Side-chain swaps in a minibinder against a DUF22 domain-containing protein

The binder covered a largely hydrophobic surface of a DUF22 domain-containing protein from a Thermoprotei archaeon. This surface ran from a group of strands, across a loop and a strand with exposed backbone, to a helix bearing both leucines and acidic side chains. All structures and binding outcomes described here were computed, and none were measured.

Target sequence: MPIVIKLPVEVKEIRPITVCFIAEVPYMMPTEVKIPNEVLKKLRESGLPDGYPVSICVAPLKYVEEKEGCVRLEDPEVFGLPVAAIVYFRYDRGIRLSELFWDLFAAGYRKYLEGLKKGDPVKVRIVIHAALFVIEREKSNVEKS

Starting binder, 69 residues: MTLEELKALKAQLVKEHQALHIQEAEALKGKGTRDQELIRKYYMPKMLAVQQAHEDTRQAILEVEAAMQ

Modelled complex:
């Protein structure tokens, strides 16, 4: 099925932003994951605005180590693997892991989560992805060349 | 809606979220970087809507369970 996306302005450039980090989280419990300061610095330097929608992908570290990283996020992470979905990014807040996230995560990574009880620590790799849409600005005057 | 119906709806919304990811992955195949980001932008509001519906259903379940006490 072709997907038609209409943009109201001319998009000059699309700048993808991808960062990742490792965190330890309590299994099946709602939590906010603290983003490391070096990752926040990278996001600021990339120009990510506060409140901007980002895609969050979370995988057990055991899975990542078995698959040697995250080379093709769009392929392996969709086929039966949970994604933390879309969030509105905030610099003064962590990443909230919702009940929906845990339902998706438990279903997608069952093999790597055997024996865990609610609250047990789980090491995960978190990927934050966003795209900045740079538009063509209208000129404010036309007097000169 | 009954408690049983609400729990079934919540489970269905998890499946709908998974289906959107699969659809997105399929649409991304063979696309260049610019087109891939436009496709991600297309799916973003759809995923957000399912996420909100899931949260609303979770809250409704809590309210029904509280009323049964």
């Amino acid at each position: 099925m072709p997907i038609v996306i209409k943009l109201p302005v001319e998009v000059k450039e699309i700048r993808p932003i991808t960062v990742c980090f490792i965190a330890e989280v309590p299994y099946m419990m709602p939590t906010e994951v603290k983003i490391p300061n070096e990752v926040l610095k990278k996001l600021r330097e990339s120009g990510l605005p506060d409140g901007y929608p980002v895609s969050i992908c979370v995988a057990p570290l055991k899975y990542v180590e078995e698959k040697e990283g995250c080379v093709r996020l769009e392929d392996p992470e969709v086929f039966g693997l949970p994604v933390a979905a879309i969030v509105y990014f905030r610099y003064d807040r962590g990443i909230r892991l919702s009940e929906l996230f845990w339902d998706l995560f438990a279903a997608g990574y069952r093999k790597y989560l055997e024996g865990l009880k609610k609250g047990d620590p789980v090491k995960v790799r978190i990927v934050i992805h966003a795209a900045l849409f740079v538009i063509e600005r209208e000129k404010s005057n036309v007097e000169k060349s | 809606m009954t408690l049983e119906e609400l729990k079934a709806l919540k489970a269905q919304l998890v499946k709908e979220h998974q289906a959107l990811h699969i659809q997105e992955a399929e649409a991304l195949k063979g696309k260049g970087t610019r087109d891939q980001e436009l496709i991600r932008k297309y799916y973003m509001p759809k995923m957000l809507a399912v996420q909100q519906a899931h949260e609303d259903t979770r809250q409704a379940i809590l309210e029904v369970e509280a009323a049964m006490q």

The binder's first helix laid V14, H17 and Q18 against the target helix around L104. Its second helix stretched from target I14, past I86, to E99. Each design was made from the best one so far, the incumbent, and compared with it.

The first design combined H21->F and Q51->R. Binder H21 had rested on target V83, while Q51 had touched target A85 and L100 and hydrogen-bonded to the backbone of I86. The swaps yielded a binder predicted to grip the target far less firmly than the starting design. It could not be placed reliably on the target. Arginine may have fitted poorly in the glutamine's site, but neither swap could be blamed alone.

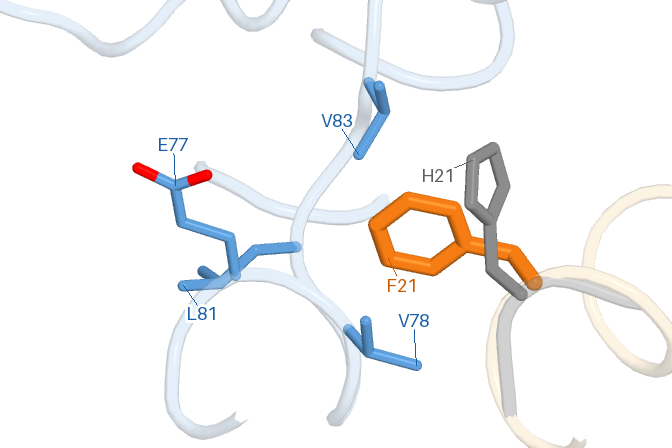
H21->F laid onto the starting pose near target E77, V78, L81 and V83, with the old side chain gray, the new one orange and target residues blue. Each close-up shows one of several predicted models, with close polar atoms joined by dashes; the text goes by what most predictions agree on, which may be fewer bonds.

R34->L replaced a second-helix arginine that touched target I14 and hydrogen-bonded to the backbone of V11. In the prediction, this variant looked like a worse binder than the incumbent. Leucine kept the I14 contact, but its side chain could not form the hydrogen bond, a loss that may have mattered in this particular background.

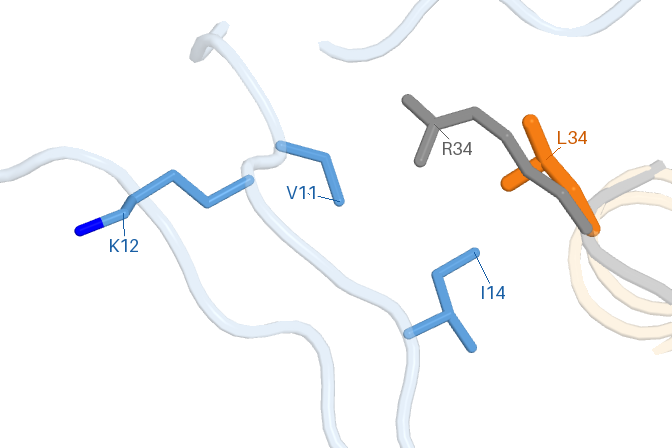
R34->L beside target V11, K12 and I14.

H54->Y changed a second-helix histidine lying against target E99 and L100. Predicted binding rose sharply, and this design became the incumbent. Tyrosine kept both contacts and added a hydrogen bond to target D103, probably because its longer reach brought a hydroxyl to the carboxylate. The salt bridge to target E99 passed from binder K10 to R58, and binder V14 and H17 lost touch with target L100.

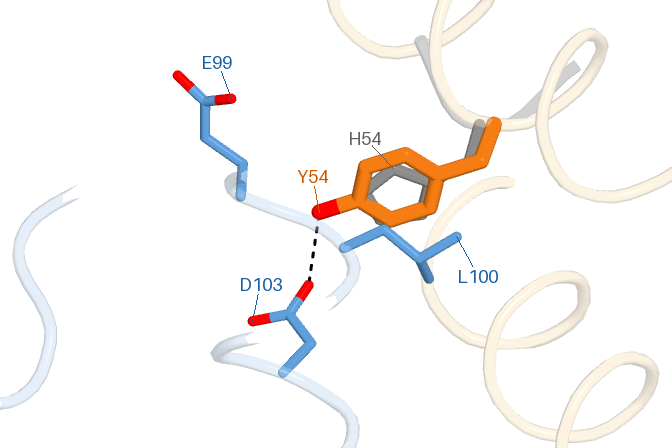
H54->Y with target E99, L100 and D103.

Q51->M replaced the binder glutamine that touched target L100 and bonded to the I86 backbone. The variant behaved in the model as a compromised binder and was set aside. Methionine lay against I86 and L100 without the hydrogen bond. Binder K10 regained its salt bridge to target E99, and binder H21 bonded to the backbone of target P82, but these gains apparently did not make up for depriving the I86 backbone of its polar partner.

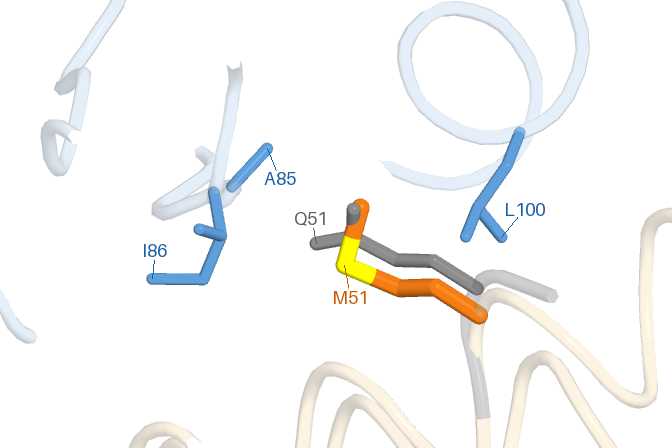
Q51->M with target A85, I86 and L100.

The next design paired H17->Y, at a first-helix contact with target L104, and M44->I, at a second-helix contact with target P53 and I86. Its computed binding was judged about equivalent to the incumbent's, and neither swap was kept. Tyrosine reached target A85, L100 and L104 and bonded to the I86 backbone, whereas the shorter isoleucine held I86 but lost P53. A gain may have offset a loss, or both swaps may have mattered little.

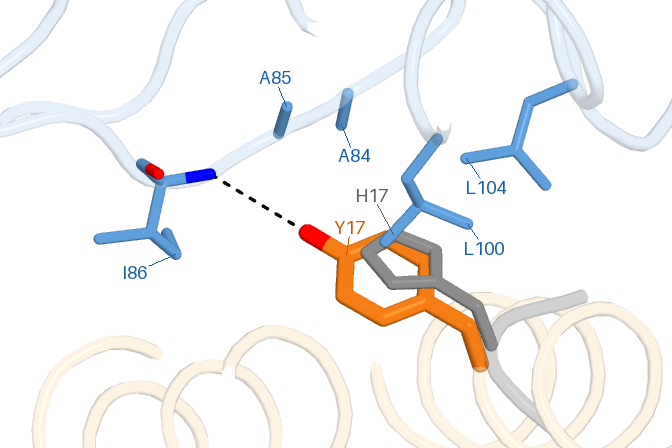
H17->Y among target A84, A85, I86, L100 and L104.

E37->Y removed a second-helix glutamate that touched target I14 and A131 and hydrogen-bonded to H129. The variant was predicted to perform worse than the incumbent. The ring met target I14 and F133 but gave up A131 and H129. Binder L38 and K41 lost their respective contacts with I14 and F133, although binder T33 gained one with I14. Tyrosine seemed to sacrifice a polar bond while taking over surface that its neighbors already covered.

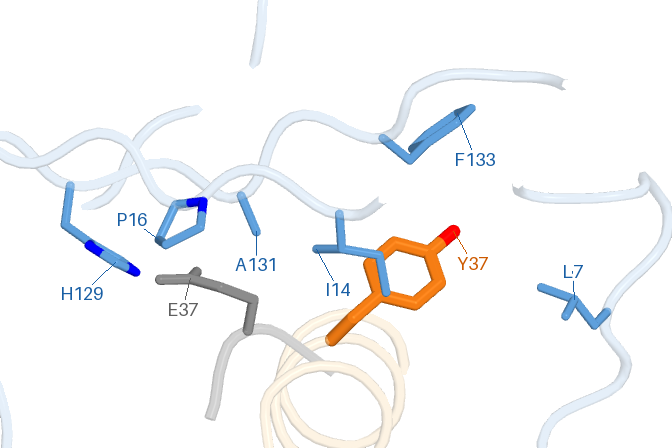
E37->Y with target L7, I14, P16, H129, A131 and F133.

R34->I altered the binder arginine that, in the incumbent's model, only leaned on target I14. The swap yielded a binder expected to grip about as firmly, and it was not carried forward. Isoleucine preserved that contact, and here there was no hydrogen bond to lose.

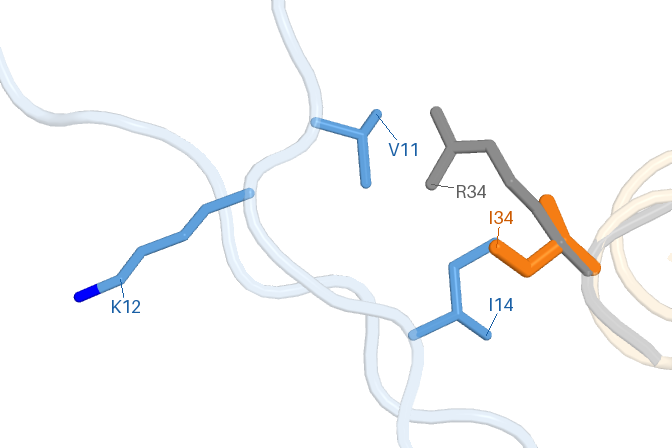
R34->I beside target V11, K12 and I14.

H17->W put tryptophan in place of the binder histidine touching target L104. The modelled variant looked like a far worse binder than the incumbent. No dependable bound arrangement emerged. Since tyrosine had been tolerated here alongside M44->I, the larger double ring may have exceeded the available room.

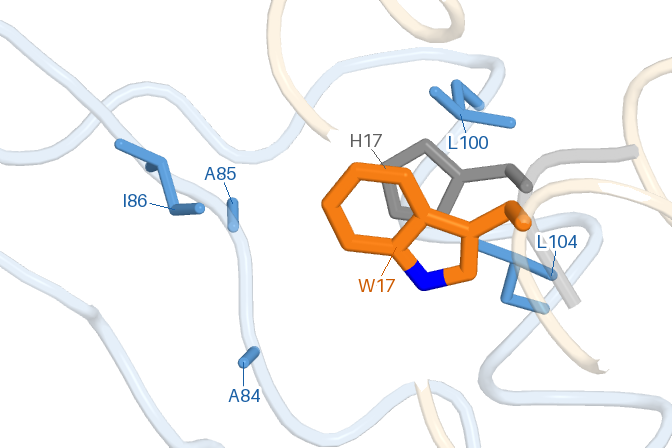
H17->W near target A84, A85, I86, L100 and L104.

E37->Y was then combined with Y54->M. Binder E37 had bonded to target H129 beside I14 and A131, and binder Y54 to target D103 beside E99 and L100. Predicted binding dropped. The binder shifted, bringing Y37 onto target L132 and F133 and M54 onto target L100 and L104. Both hydrogen bonds disappeared, which plausibly outweighed a new salt bridge between binder K10 and target D103. Because E37->Y had been unfavorable alone, the methionine's share was unclear.

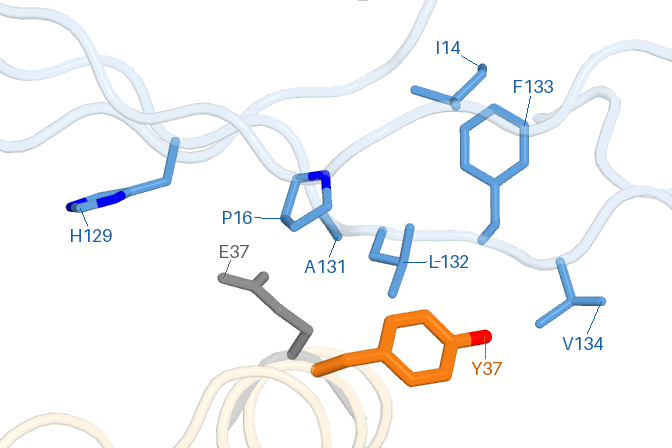
E37->Y with target I14, P16, H129, A131, L132, F133 and V134.

V14->A and M47->H changed one residue in each binder helix. The valine had sat against target D103 and L104, and the methionine had only grazed target I86. In the prediction, this variant behaved as a severely compromised binder. Its position on the target was uncertain. Alanine may have left L104 poorly covered, and histidine may have been too polar beside I86, but the two effects could not be separated.

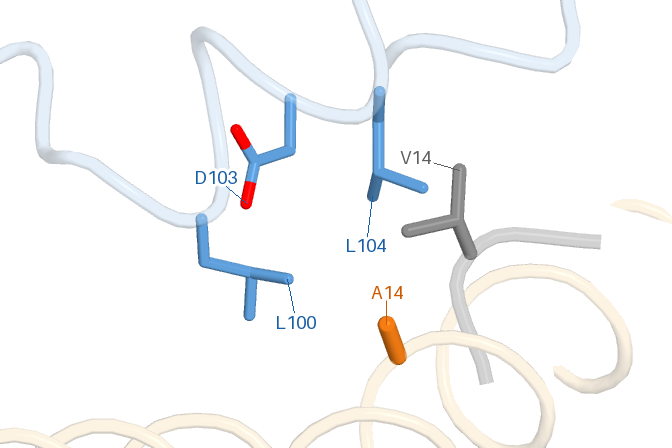
V14->A near target L100, D103 and L104.

A19->D in the first helix and P45->G in the second changed binder residues that had no consistent contact with the target. Computed binding was judged better, and the design became the incumbent, carrying both swaps along with Y54. Neither new residue made a lasting contact, so the contacts did not explain the gain. Removing proline might have eased helix strain, and aspartate might have suited an exposed site, but neither was tested alone.

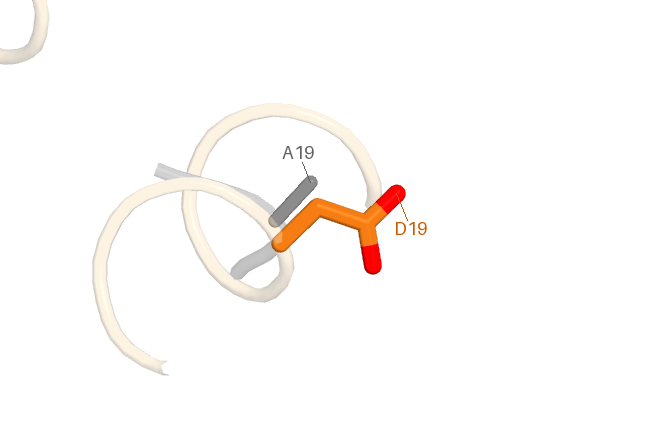
A19->D on the binder, with no target residue near enough to be drawn.

R34->F replaced an arginine that, in the new incumbent, again bonded to the backbone of target V11. The variant was predicted to perform on par with the incumbent, which kept its arginine. Phenylalanine lay against target V11 and I14, perhaps making up for the bond with nonpolar contact. The bond thus appeared dispensable, and the earlier leucine result remained only partly explained.

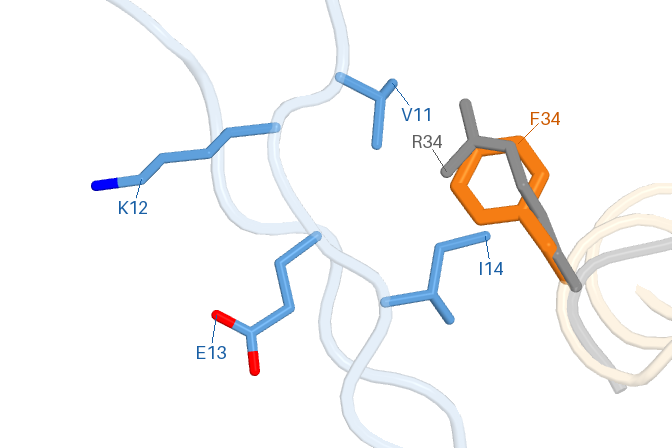
R34->F with target V11, K12, E13 and I14.

L38->W and K41->Y placed aromatic rings on adjacent turns of the second helix, where leucine had touched target I14 and lysine target F133. They yielded a binder predicted to grip about as firmly as the incumbent, and neither was retained. Tryptophan spread across target V11, I14 and F133, while tyrosine stayed on F133. Broader coverage of this patch apparently added little.

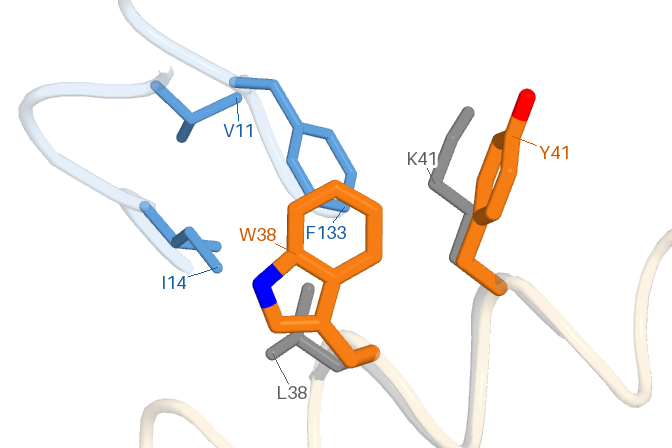
L38->W and K41->Y with target V11, I14 and F133.

K41->F and M47->F replaced flexible binder side chains resting on target F133 and I86, respectively. The modelled variant looked like a worse binder than the incumbent. Both contacts survived, binder F41 also reached target L7, and binder Y42 met target I3, so the contacts offered no clear cause. Given the earlier tolerance of tyrosine at position 41, a rigid ring at 47 was a plausible but unproven culprit.

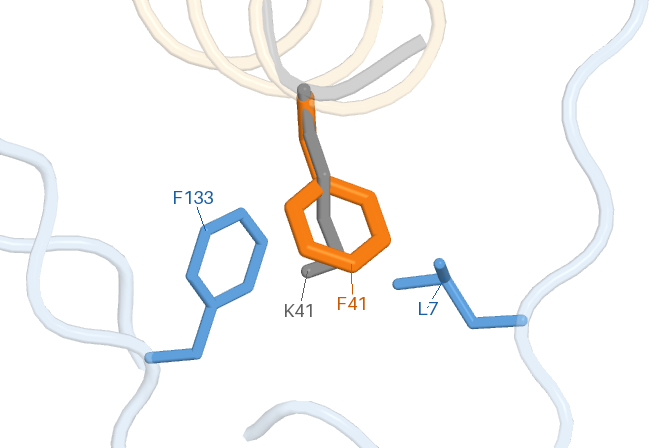
K41->F beside target L7 and F133.

A25->V enlarged a first-helix alanine that just brushed G80 in the target loop. Predicted binding stayed about level, and the incumbent stood. Valine made the same glancing contact, suggesting that this position was too peripheral for a little extra bulk to matter.

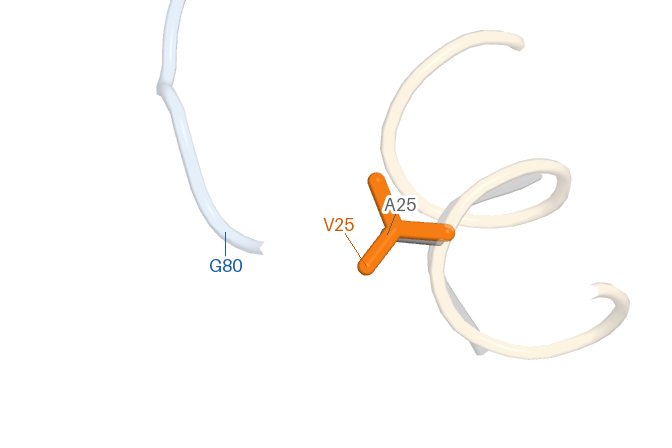
A25->V near target G80.

Q36->K changed a second-helix glutamine in marginal contact with target F79. The variant behaved in the model as a binder roughly equivalent to the incumbent and was not adopted. Lysine formed a salt bridge with target E77, while binder L28 lost its contact with F79. The changes may have cancelled, and salt bridges exposed to water often contribute little.

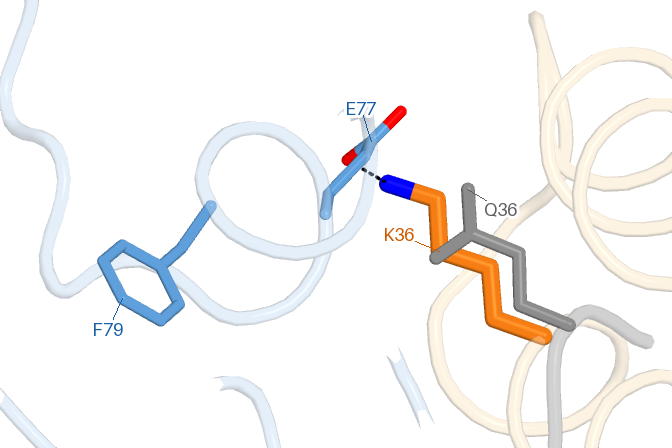
Q36->K with target E77 and F79.

The best design overall carried A19->D, P45->G and H54->Y. It was predicted to bind far better than the starting design, and its interface was modelled with confidence.

Final binder: MTLEELKALKAQLVKEHQDLHIQEAEALKGKGTRDQELIRKYYMGKMLAVQQAYEDTRQAILEVEAAMQ

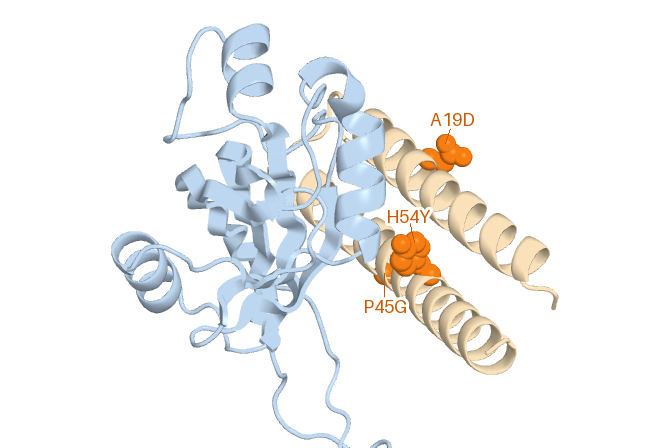
The whole final complex, with the target pale blue, the binder pale orange and the side chains that differ from the start as orange spheres.

Taken together, the predictions favored a hydrophobic interface held by well-placed hydrogen bonds. The clearest preferences were tyrosine at binder position 54 to reach target D103, glutamine at 51 to pair with the I86 backbone, and glutamate at 37 to meet H129. Around these, binder V14 and H17 covered target L104, and binder M44, M47 and L48 supplied aliphatic contact with target I86. Binder D19 and G45 were favored as a pair, while positions 25, 34, 36, 38 and 41 accepted some swaps without benefit. The predictions argued against tryptophan at 17, against trading the polar bonds at 37 and 51 for nonpolar contact, and against the pairs H21->F with Q51->R, V14->A with M47->H, and K41->F with M47->F.